Antibody substitutions against a pyocin knob domain-containing protein

Our target is a pyocin knob domain-containing protein from Collinsella stercoris, or possibly one domain of it. The site we will look at combines strands bearing aromatic and aliphatic side chains with loops rich in polar and charged ones.

Here is the target sequence: MKANEQKISLNDLTKTGLYTAFSPDNAPSEVKGSWVTVINIVLAGNVNFRSQILWSNNAAYGAYLRNCSSGSWSEWMRL

And here is our starting binder, an antibody Fv: VH: EVQLVESGGGLVQPGGSLRLSCAASGFTVSGSFMHWVRQAPGKGLEWVAYIDLSDDDTSYADSVKGRFTISADTSKNTAYLQMNSLRAEDTAVYYCARFPGLLPILFGNEPTENRHYWGQGTLVTVSS VL: DIQMTQSPSSLSASVGDRVTITCRASQSISFFVAWYQQKPGKAPKLLIYSASTRASGVPSRFSGSRSGTDFTLTISSLQPEDFATYYCQQYGYPPWTFGQGTKVEIK

Co-folded model of the target and the binder:
């Protein structure tokens, strides 16, 4: 059984949707140990082109944006 | 099928030590969250600790900080709770548990992970 | 740390009654509340998560709700198998904490 039912990397979200995750991998480091809400957008069904908007349930951190282009993720940009 | 099986409980004197094990099957503990929750006889539930196995980050209840250590051996698919400097108030049934860390609340999709799993518990008695 | 103050500590009710159990969080925890049922000698069983979402296989007579920091578990028509102790839990902010429990006894 693969270890994919409890902990998630945000790099592994391959369907457009709204997600809430606890301390996911590949999130901004300052939101570690919190629940985050993530909007994951897959452009035209192609997982090599995705955008993610993220915010923590701790309002002090605000929101973040990153993009995947040709399979490579940008750094998180604080919005 | 996910199963969690605790072992290592028993009778121990105050100031003593025990190590509890939680053998997991049906999922790989590597890259997971694993928790310990305890229940003193006739009392309510108390969360004890968790470990994030992606980076070994840990969190502990104040009642056990400095005395208990949560860890895992991914090659054995097993989590552990090392309990030192045991006190009478540590007497409890100890459960290992897996709680969901991802809750999809998307545009009409069903949740992909919405289950909590508990072992059946192992009793630790701390008595002179 | 976030305290979950659960009430009542016990209650007696008849089959068919509407039962309400409440938990109050000591600070805002959003919707990160679970409710568990526990029968003697057994591990807790999840009933409700995310404050109001019923877990798979849980009968529709169980429901959860939130108003601010107050959370409610309702059993709309109590059945004989609902004799148990019920716990709330917050899991929004470590350390995660439980209410002290409510024992439901059927008359």
């Amino acid at each position: 059984m693969k270890a994919n039912e409890q902990k998630i990397s945000l790099n592994d979200l391959t369907k457009t949707g709204l997600y809430t995750a606890f301390s996911p991998d590949n999130a901004p480091s300052e939101v570690k140990g919190s629940w985050v809400t993530v909007i994951n957008i897959v452009l035209a069904g192609n997982v090599n082109f995705r955008s993610q908007i993220l915010w923590s349930n701790n309002a002090a951190y605000g929101a973040y944006l990153r993009n995947c282009s040709s399979g490579s993720w940008s750094e998180w940009m604080r919005l | 099928e996910v199963q969690l099986v605790e072992s290592g409980g028993g009778l121990v004197q105050p100031g003593g030590s025990l190590r509890l094990s939680c053998a997991a099957s049906g999922f790989t503990v590597s890259g997971s969250f694993m928790h310990w929750v305890r229940q003193a006889p006739g009392k309510g539930l108390e969360w004890v600790a968790y470990i994030d196995l992606s980076d070994d980050d840990t969190s502990y209840a104040d009642s056990v900080k400095g005395r208990f250590t949560i860890s895992a051996d991914t090659s054995k698919n097993t989590a552990y709770l090392q309990m030192n400097s045991l006190r009478a108030e540590d007497t409890a049934v100890y459960y290992c548990a897996r709680f969901p860390g991802l809750l999809p609340i998307l545009f009409g999709n069903e949740p992909t992970e919405n289950r909590h799993y508990w072992g059946q518990g192992t009793l630790v008695t701390v008595s002179s | 740390d976030i305290q979950m103050t659960q009430s009542p500590s016990s209650l007696s009710a008849s089959v068919g009654d509407r039962v309400t159990i409440t938990c109050r969080a000591s600070q805002s925890i959003s919707f990160f509340v679970a409710w568990y049922q526990q029968k003697p000698g057994k591990a807790p069983k999840l009933l409700i998560y995310s404050a109001s979402t019923r877990a798979s296989g849980v009968p529709s007579r169980f429901s959860g709700s939130r108003s601010g920091t107050d959370f409610t578990l309702t059993i709309s028509s109590l059945q004989p198998e609902d004799f148990a102790t019920y716990y709330c839990q917050q899991y929004g902010y470590p350390p995660w904490t439980f209410g002290q429990g409510t024992k439901v006894e059927i008359k």

Binder residues carry H: for the heavy chain or L: for the light chain, and target residues have no prefix. Numbering runs sequentially along each chain. All the structures and binding outcomes here are computed, and none has been measured. Each candidate is made from the best design so far, the current lead, and compared with it. Initially that is the starting design, which has no reliably predicted position on the target.

We begin with H:T28->I and H:F33->K, which are predicted to make a poorer binder than the current lead. Both sit in CDR-H1, where one removes a hydroxyl and the other trades a ring for a positive charge. Neither design is placed reliably, so contacts cannot explain the loss, and we keep the start.

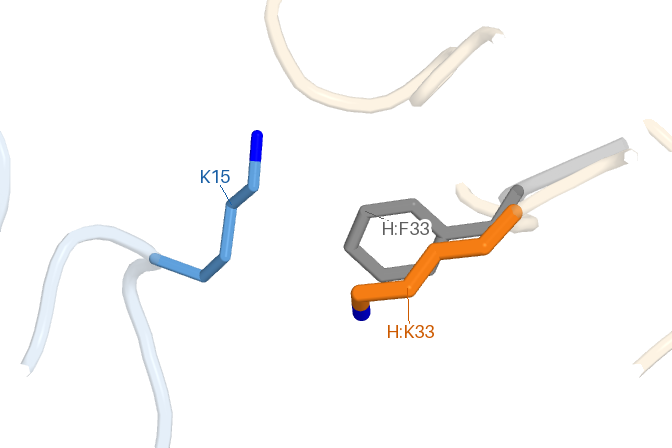
H:F33->K near target K15, with the old binder overlaid on the new pose, the old side chain in gray, the new in orange and the target in blue. The close-ups each come from a single predicted structure, whose polar contacts are dashed; the text goes by what most predictions agree on, which may be fewer bonds.

The candidate with H:F107->V and H:E113->K, both in CDR-H3, is modelled as about as good a binder as the current lead. The valine finds no lasting partner, and the lysine lies near target K2, another positive charge. Neither offers an obvious attraction, and neither is kept.

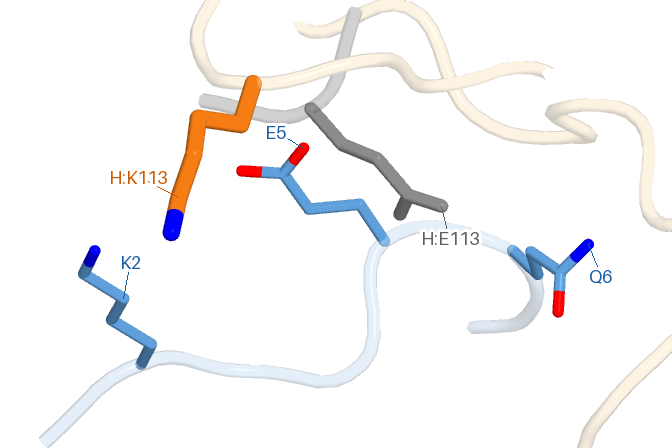
H:E113->K with target K2, E5 and Q6.

Following H:F33->W and H:D55->Y, predicted binding is reduced. These put bulkier aromatic side chains into CDR-H1 and CDR-H2 and remove a negative charge. The placement remains uncertain, so we set the pair aside without a structural explanation.

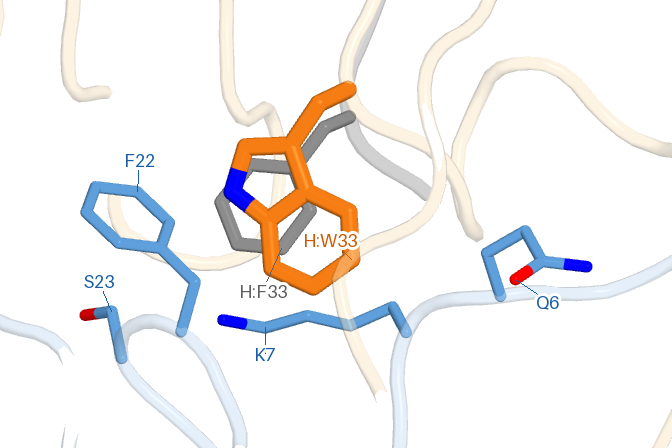
H:F33->W with target Q6, K7, F22 and S23.

Combining H:G101->I in CDR-H3 with L:G92->Y in CDR-L3 has a roughly neutral influence on computed binding. Two flexible glycines acquire substantial side chains, but no dependable pose emerges, and the lead stays.

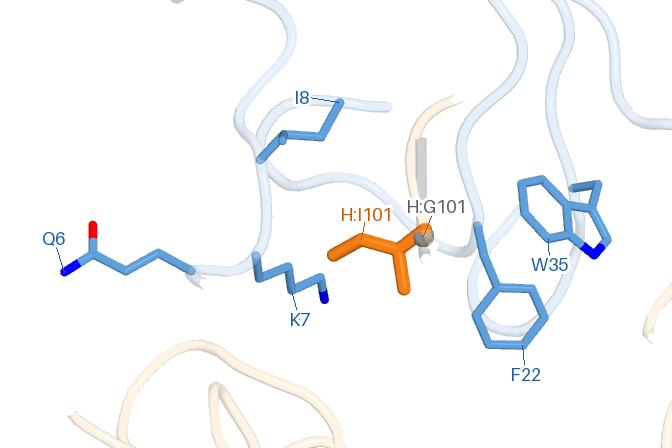
H:G101->I with target Q6, K7, I8, F22 and W35.

Against the current lead, H:R98->Y and H:G101->S in CDR-H3 are predicted to leave binding about unchanged. The tyrosine rests against E5 and hydrogen-bonds to it, while the serine backbone bonds to the backbone of F22. These plausible contacts bring no clear advantage, so the pair is dropped.

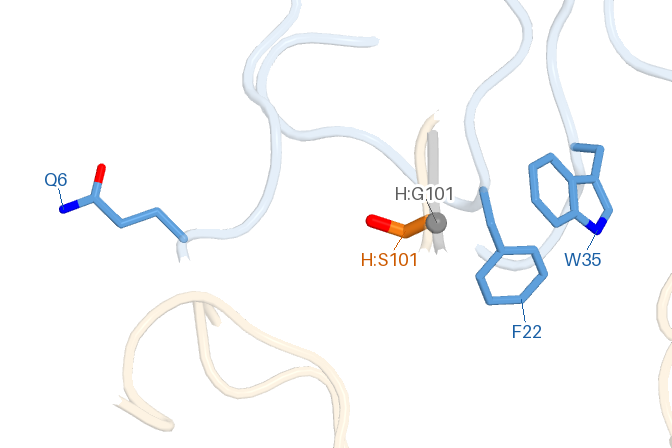
H:G101->S with target Q6, F22 and W35.

With H:F27->V and L:G92->A, the candidate is expected to bind about as well as the current lead. CDR-H1 loses a ring and CDR-L3 gains a methyl group. There are no trustworthy contacts to interpret, and we stay with the start.

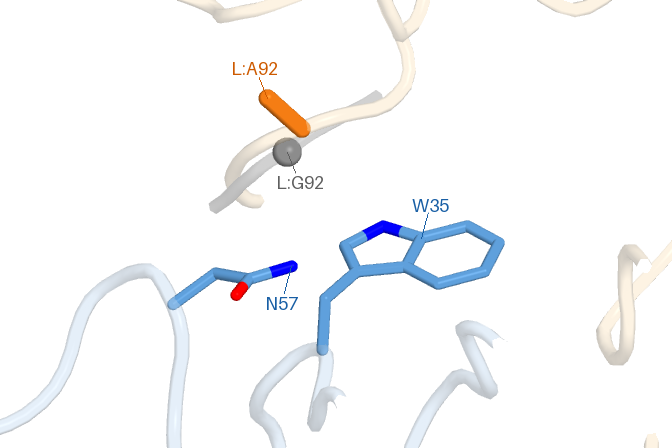
L:G92->A with target W35 and N57.

After H:F33->D and H:E113->V, modelled binding falls. An acid enters CDR-H1 and another leaves CDR-H3, with the pose unresolved. Every replacement of H:F33 so far has accompanied a loss, which suggests that phenylalanine suits the position, although each came with a second substitution.

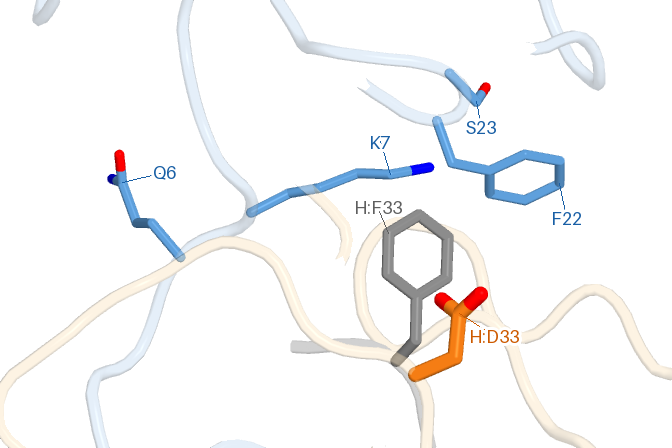
H:F33->D with target Q6, K7, F22 and S23.

Introducing H:S54->K in CDR-H2 and L:Y93->G in CDR-L3 favors predicted binding. The binder now takes a defined position, with the lysine lying along K7 and forming a salt bridge to D25. The glycine only grazes F22. The added charge may help, or removing the tyrosine may make room, but we cannot separate the two. Both go forward in the new lead.

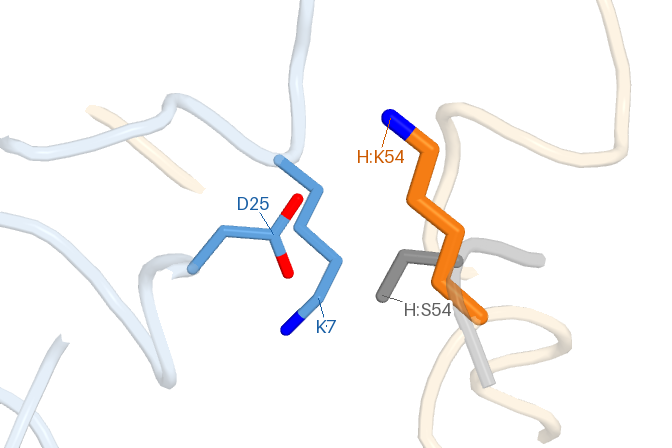
H:S54->K with target K7 and D25.

Against this lead, H:R98->Y and H:L106->F in CDR-H3 are predicted to give a poorer binder. Previously the arginine leaned on Q6, and the leucine met L18 through both packing and a backbone hydrogen bond. Now the pose becomes uncertain again. One or both rings may fit badly, and neither is kept.

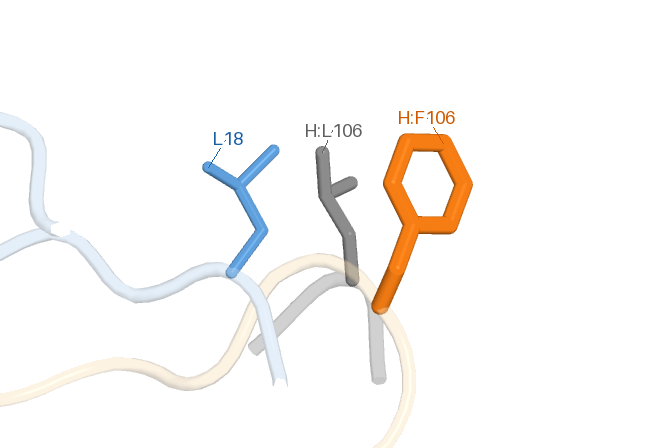
H:L106->F with target L18.

The candidate carrying H:S32->H and H:F107->L is modelled as a better binder than the current lead. In CDR-H1, serine only brushed Q6, whereas the larger histidine lies against E5 and Q6. In CDR-H3, position H:107 exchanges a backbone hydrogen bond with L18 for packing against it. Meanwhile H:L102 gains packing and a backbone hydrogen bond with Q6 but leaves M1, and the contacts of H:R98 with Q6 and H:D55 with K32 disappear. A closer fit around Q6 may outweigh those losses. This becomes the lead.

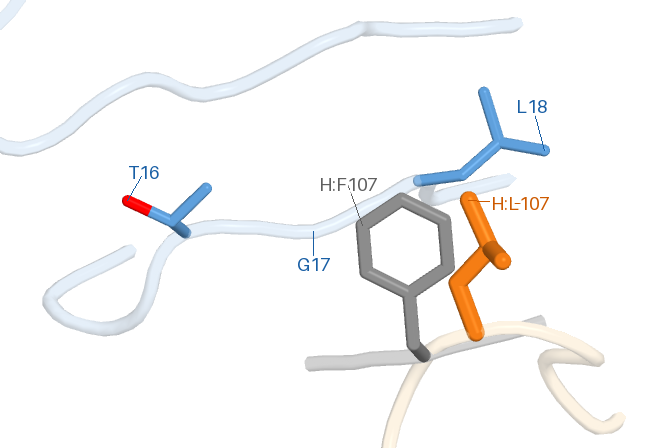
H:F107->L with target T16, G17 and L18.

Following H:L102->F and L:F32->Y, predicted binding is greatly enhanced. The CDR-H3 leucine contacted Q6, I8 and A21. Phenylalanine keeps the backbone bond to Q6 and reaches M1, Q6, I8, L13 and Y19, a largely hydrophobic patch that a broad ring plausibly fills better. In CDR-L1, tyrosine preserves the packing against W35 and N57, extends it to T20, and hydrogen-bonds to T20 and N57, as its added hydroxyl allows.

Nearby, H:P104 settles against Y19, and H:I105 and H:L106 form backbone bonds with L18, although H:L103 loses W35. Neither substitution can take the credit alone, and both enter the lead.

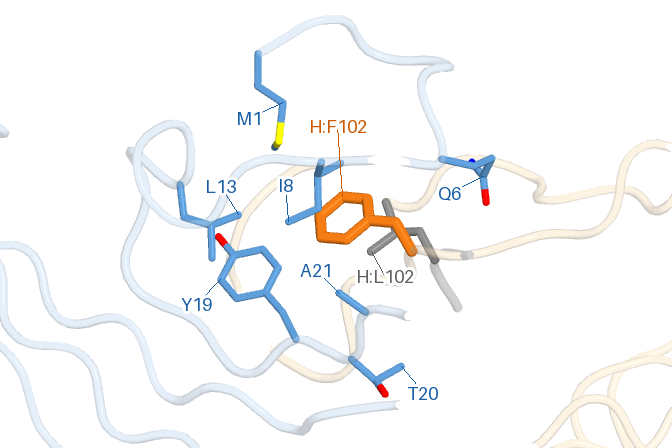
H:L102->F with target M1, Q6, I8, L13, Y19, T20 and A21.

Pairing H:F33->Y with L:W96->L disfavors computed binding. The tyrosine retains the contacts with Q6, K7 and F22 and adds a hydrogen bond to the F22 backbone. In CDR-L3, however, leucine gives up the tryptophan's contact with F22, and elsewhere L:Y32 loses its bond to N57. Those losses may matter more than the new polar contacts, and the lead stands.

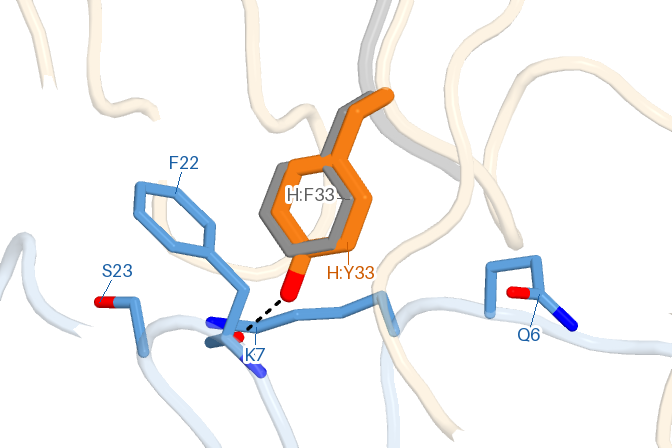
H:F33->Y with target Q6, K7, F22 and S23.

Against the current lead, H:E113->P and L:Y32->R are predicted to make a far poorer binder. Arginine still bonds to T20 and touches W35, but it loses N57 and the packing against T20, perhaps because a flexible chain cannot replace a flat ring. The proline skims Q6, where glutamate had no stable contact, and might also strain CDR-H3. We keep neither.

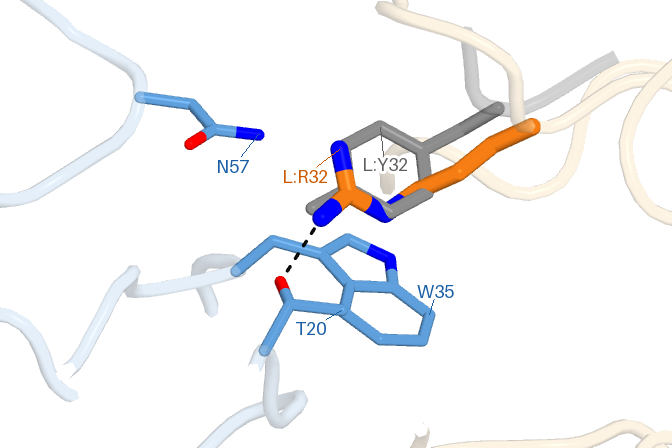
L:Y32->R with target T20, W35 and N57.

The H:P104->E and H:E113->P candidate is expected to bind far worse than the current lead. Glutamate still meets Y19, as the proline did, and H:113 remains without a stable partner. Yet the backbone bonds from H:F102 to Q6 and from H:L106 to L18 vanish. Removing one proline and adding another probably changes the loop's shape, and the pair is discarded.

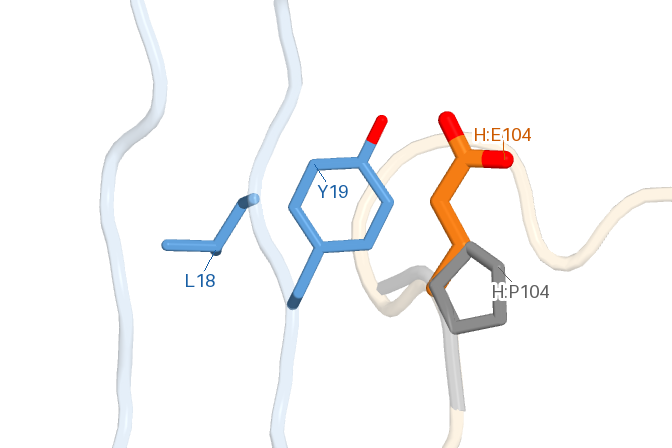
H:P104->E with target L18 and Y19.

After H:N114->T and L:Y32->R, modelled binding drops sharply. The CDR-H3 asparagine had no lasting target contact, while the tyrosine engaged T20, W35 and N57. This candidate cannot be placed reliably and is not kept. A second large loss with this arginine points toward L:Y32 being important, though it still does not isolate it.

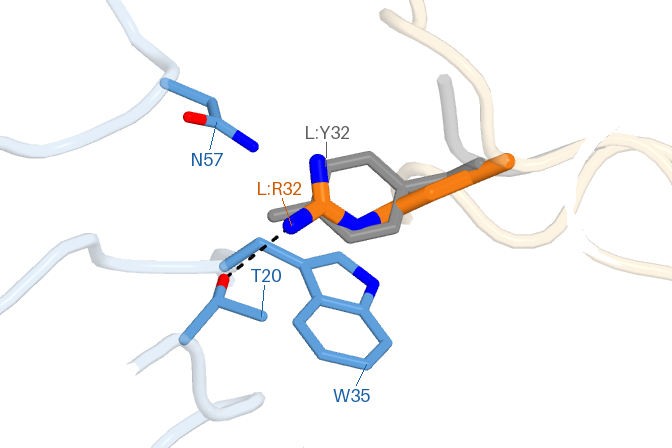
L:Y32->R, here paired with H:N114->T, near target T20, W35 and N57.

Placing H:G101->E and H:P104->E in CDR-H3 strongly disfavors predicted binding. Locally, H:101 keeps its backbone bonds to Q6 and F22 and adds packing against Q6, and H:104 still touches Y19. But the pose shifts, and although CDR-H2 gains contacts, H:G31 loses its backbone pairing with Q6 and K7. The two acids seem hard to accommodate without moving the binder, so the lead stays.

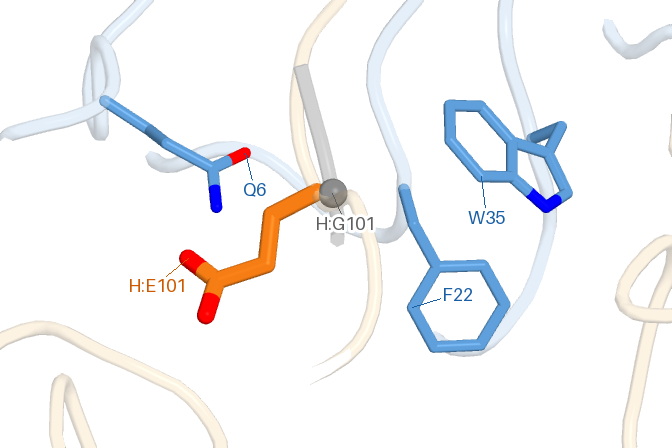
H:G101->E with target Q6, F22 and W35.

Relative to the current lead, H:E113->P and L:P94->L are predicted to leave a much poorer binder. The CDR-L3 proline sat against F22, whereas leucine only brushes F22 and G33. H:K54 switches its salt bridge from E5, its partner in this lead, to D25, and L:Y32 loses its bond to N57. H:113 has no stable contact before or after, so any harm from that proline is presumably indirect. Neither goes forward.

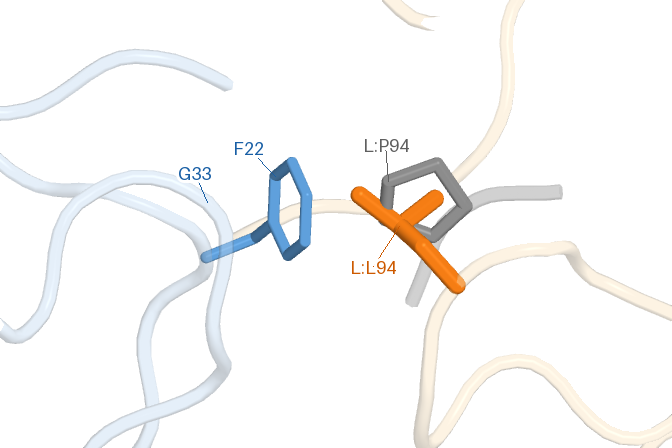
L:P94->L with target F22 and G33.

With H:G31->D and L:Y32->S, the candidate is modelled as a far worse binder than the current lead. In CDR-H1, aspartate preserves the backbone bonds to Q6 and K7 and gains a salt bridge to K2, but it sits near the like-charged E5. Serine retains just a faint contact with W35 and loses T20 and N57. A hydroxyl apparently does little here without the ring's reach and surface.

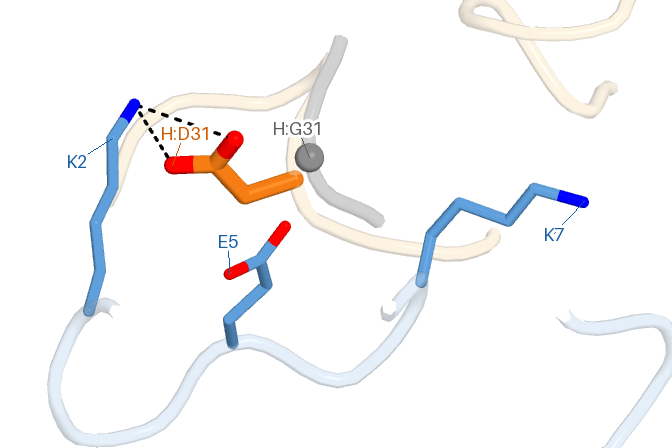
H:G31->D with target K2, E5 and K7.

The best design overall therefore carries H:S32->H, H:S54->K, H:L102->F, H:F107->L, L:F32->Y and L:Y93->G. It has a confidently modelled interface and is predicted to bind far better than the start.

Its sequence is: VH: EVQLVESGGGLVQPGGSLRLSCAASGFTVSGHFMHWVRQAPGKGLEWVAYIDLKDDDTSYADSVKGRFTISADTSKNTAYLQMNSLRAEDTAVYYCARFPGFLPILLGNEPTENRHYWGQGTLVTVSS VL: DIQMTQSPSSLSASVGDRVTITCRASQSISFYVAWYQQKPGKAPKLLIYSASTRASGVPSRFSGSRSGTDFTLTISSLQPEDFATYYCQQYGGPPWTFGQGTKVEIK

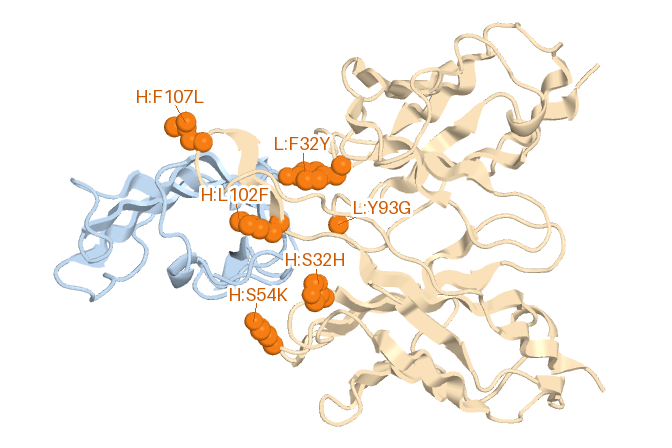
The whole final complex, with the target in pale blue, the binder in pale orange and side chains that differ from the start as orange spheres.

So what does this target want? The predictions favor a CDR-H3 whose backbone pairs with F22, T20, L18 and T16, with phenylalanine at H:102 in the hydrophobic patch and nonpolar residues from H:104 to H:106 over L18 and Y19. They favor tyrosine at L:32, which packs against W35 and hydrogen-bonds to T20 and N57, and the rings of H:F33, H:Y50, L:P94 and L:W96 around F22. On the polar side, H:G31 pairs with the target backbone, histidine at H:32 and lysine at H:54 meet E5, and H:D52 and H:D55 complement K7.

The predictions argue against arginine or serine at L:32, glutamate at H:101 and H:104, proline at H:113, and replacing the rings around F22. Because the substitutions came in pairs, each of these is an inference, but together they favor adding side-chain contact while preserving the loop shapes that let the backbones pair.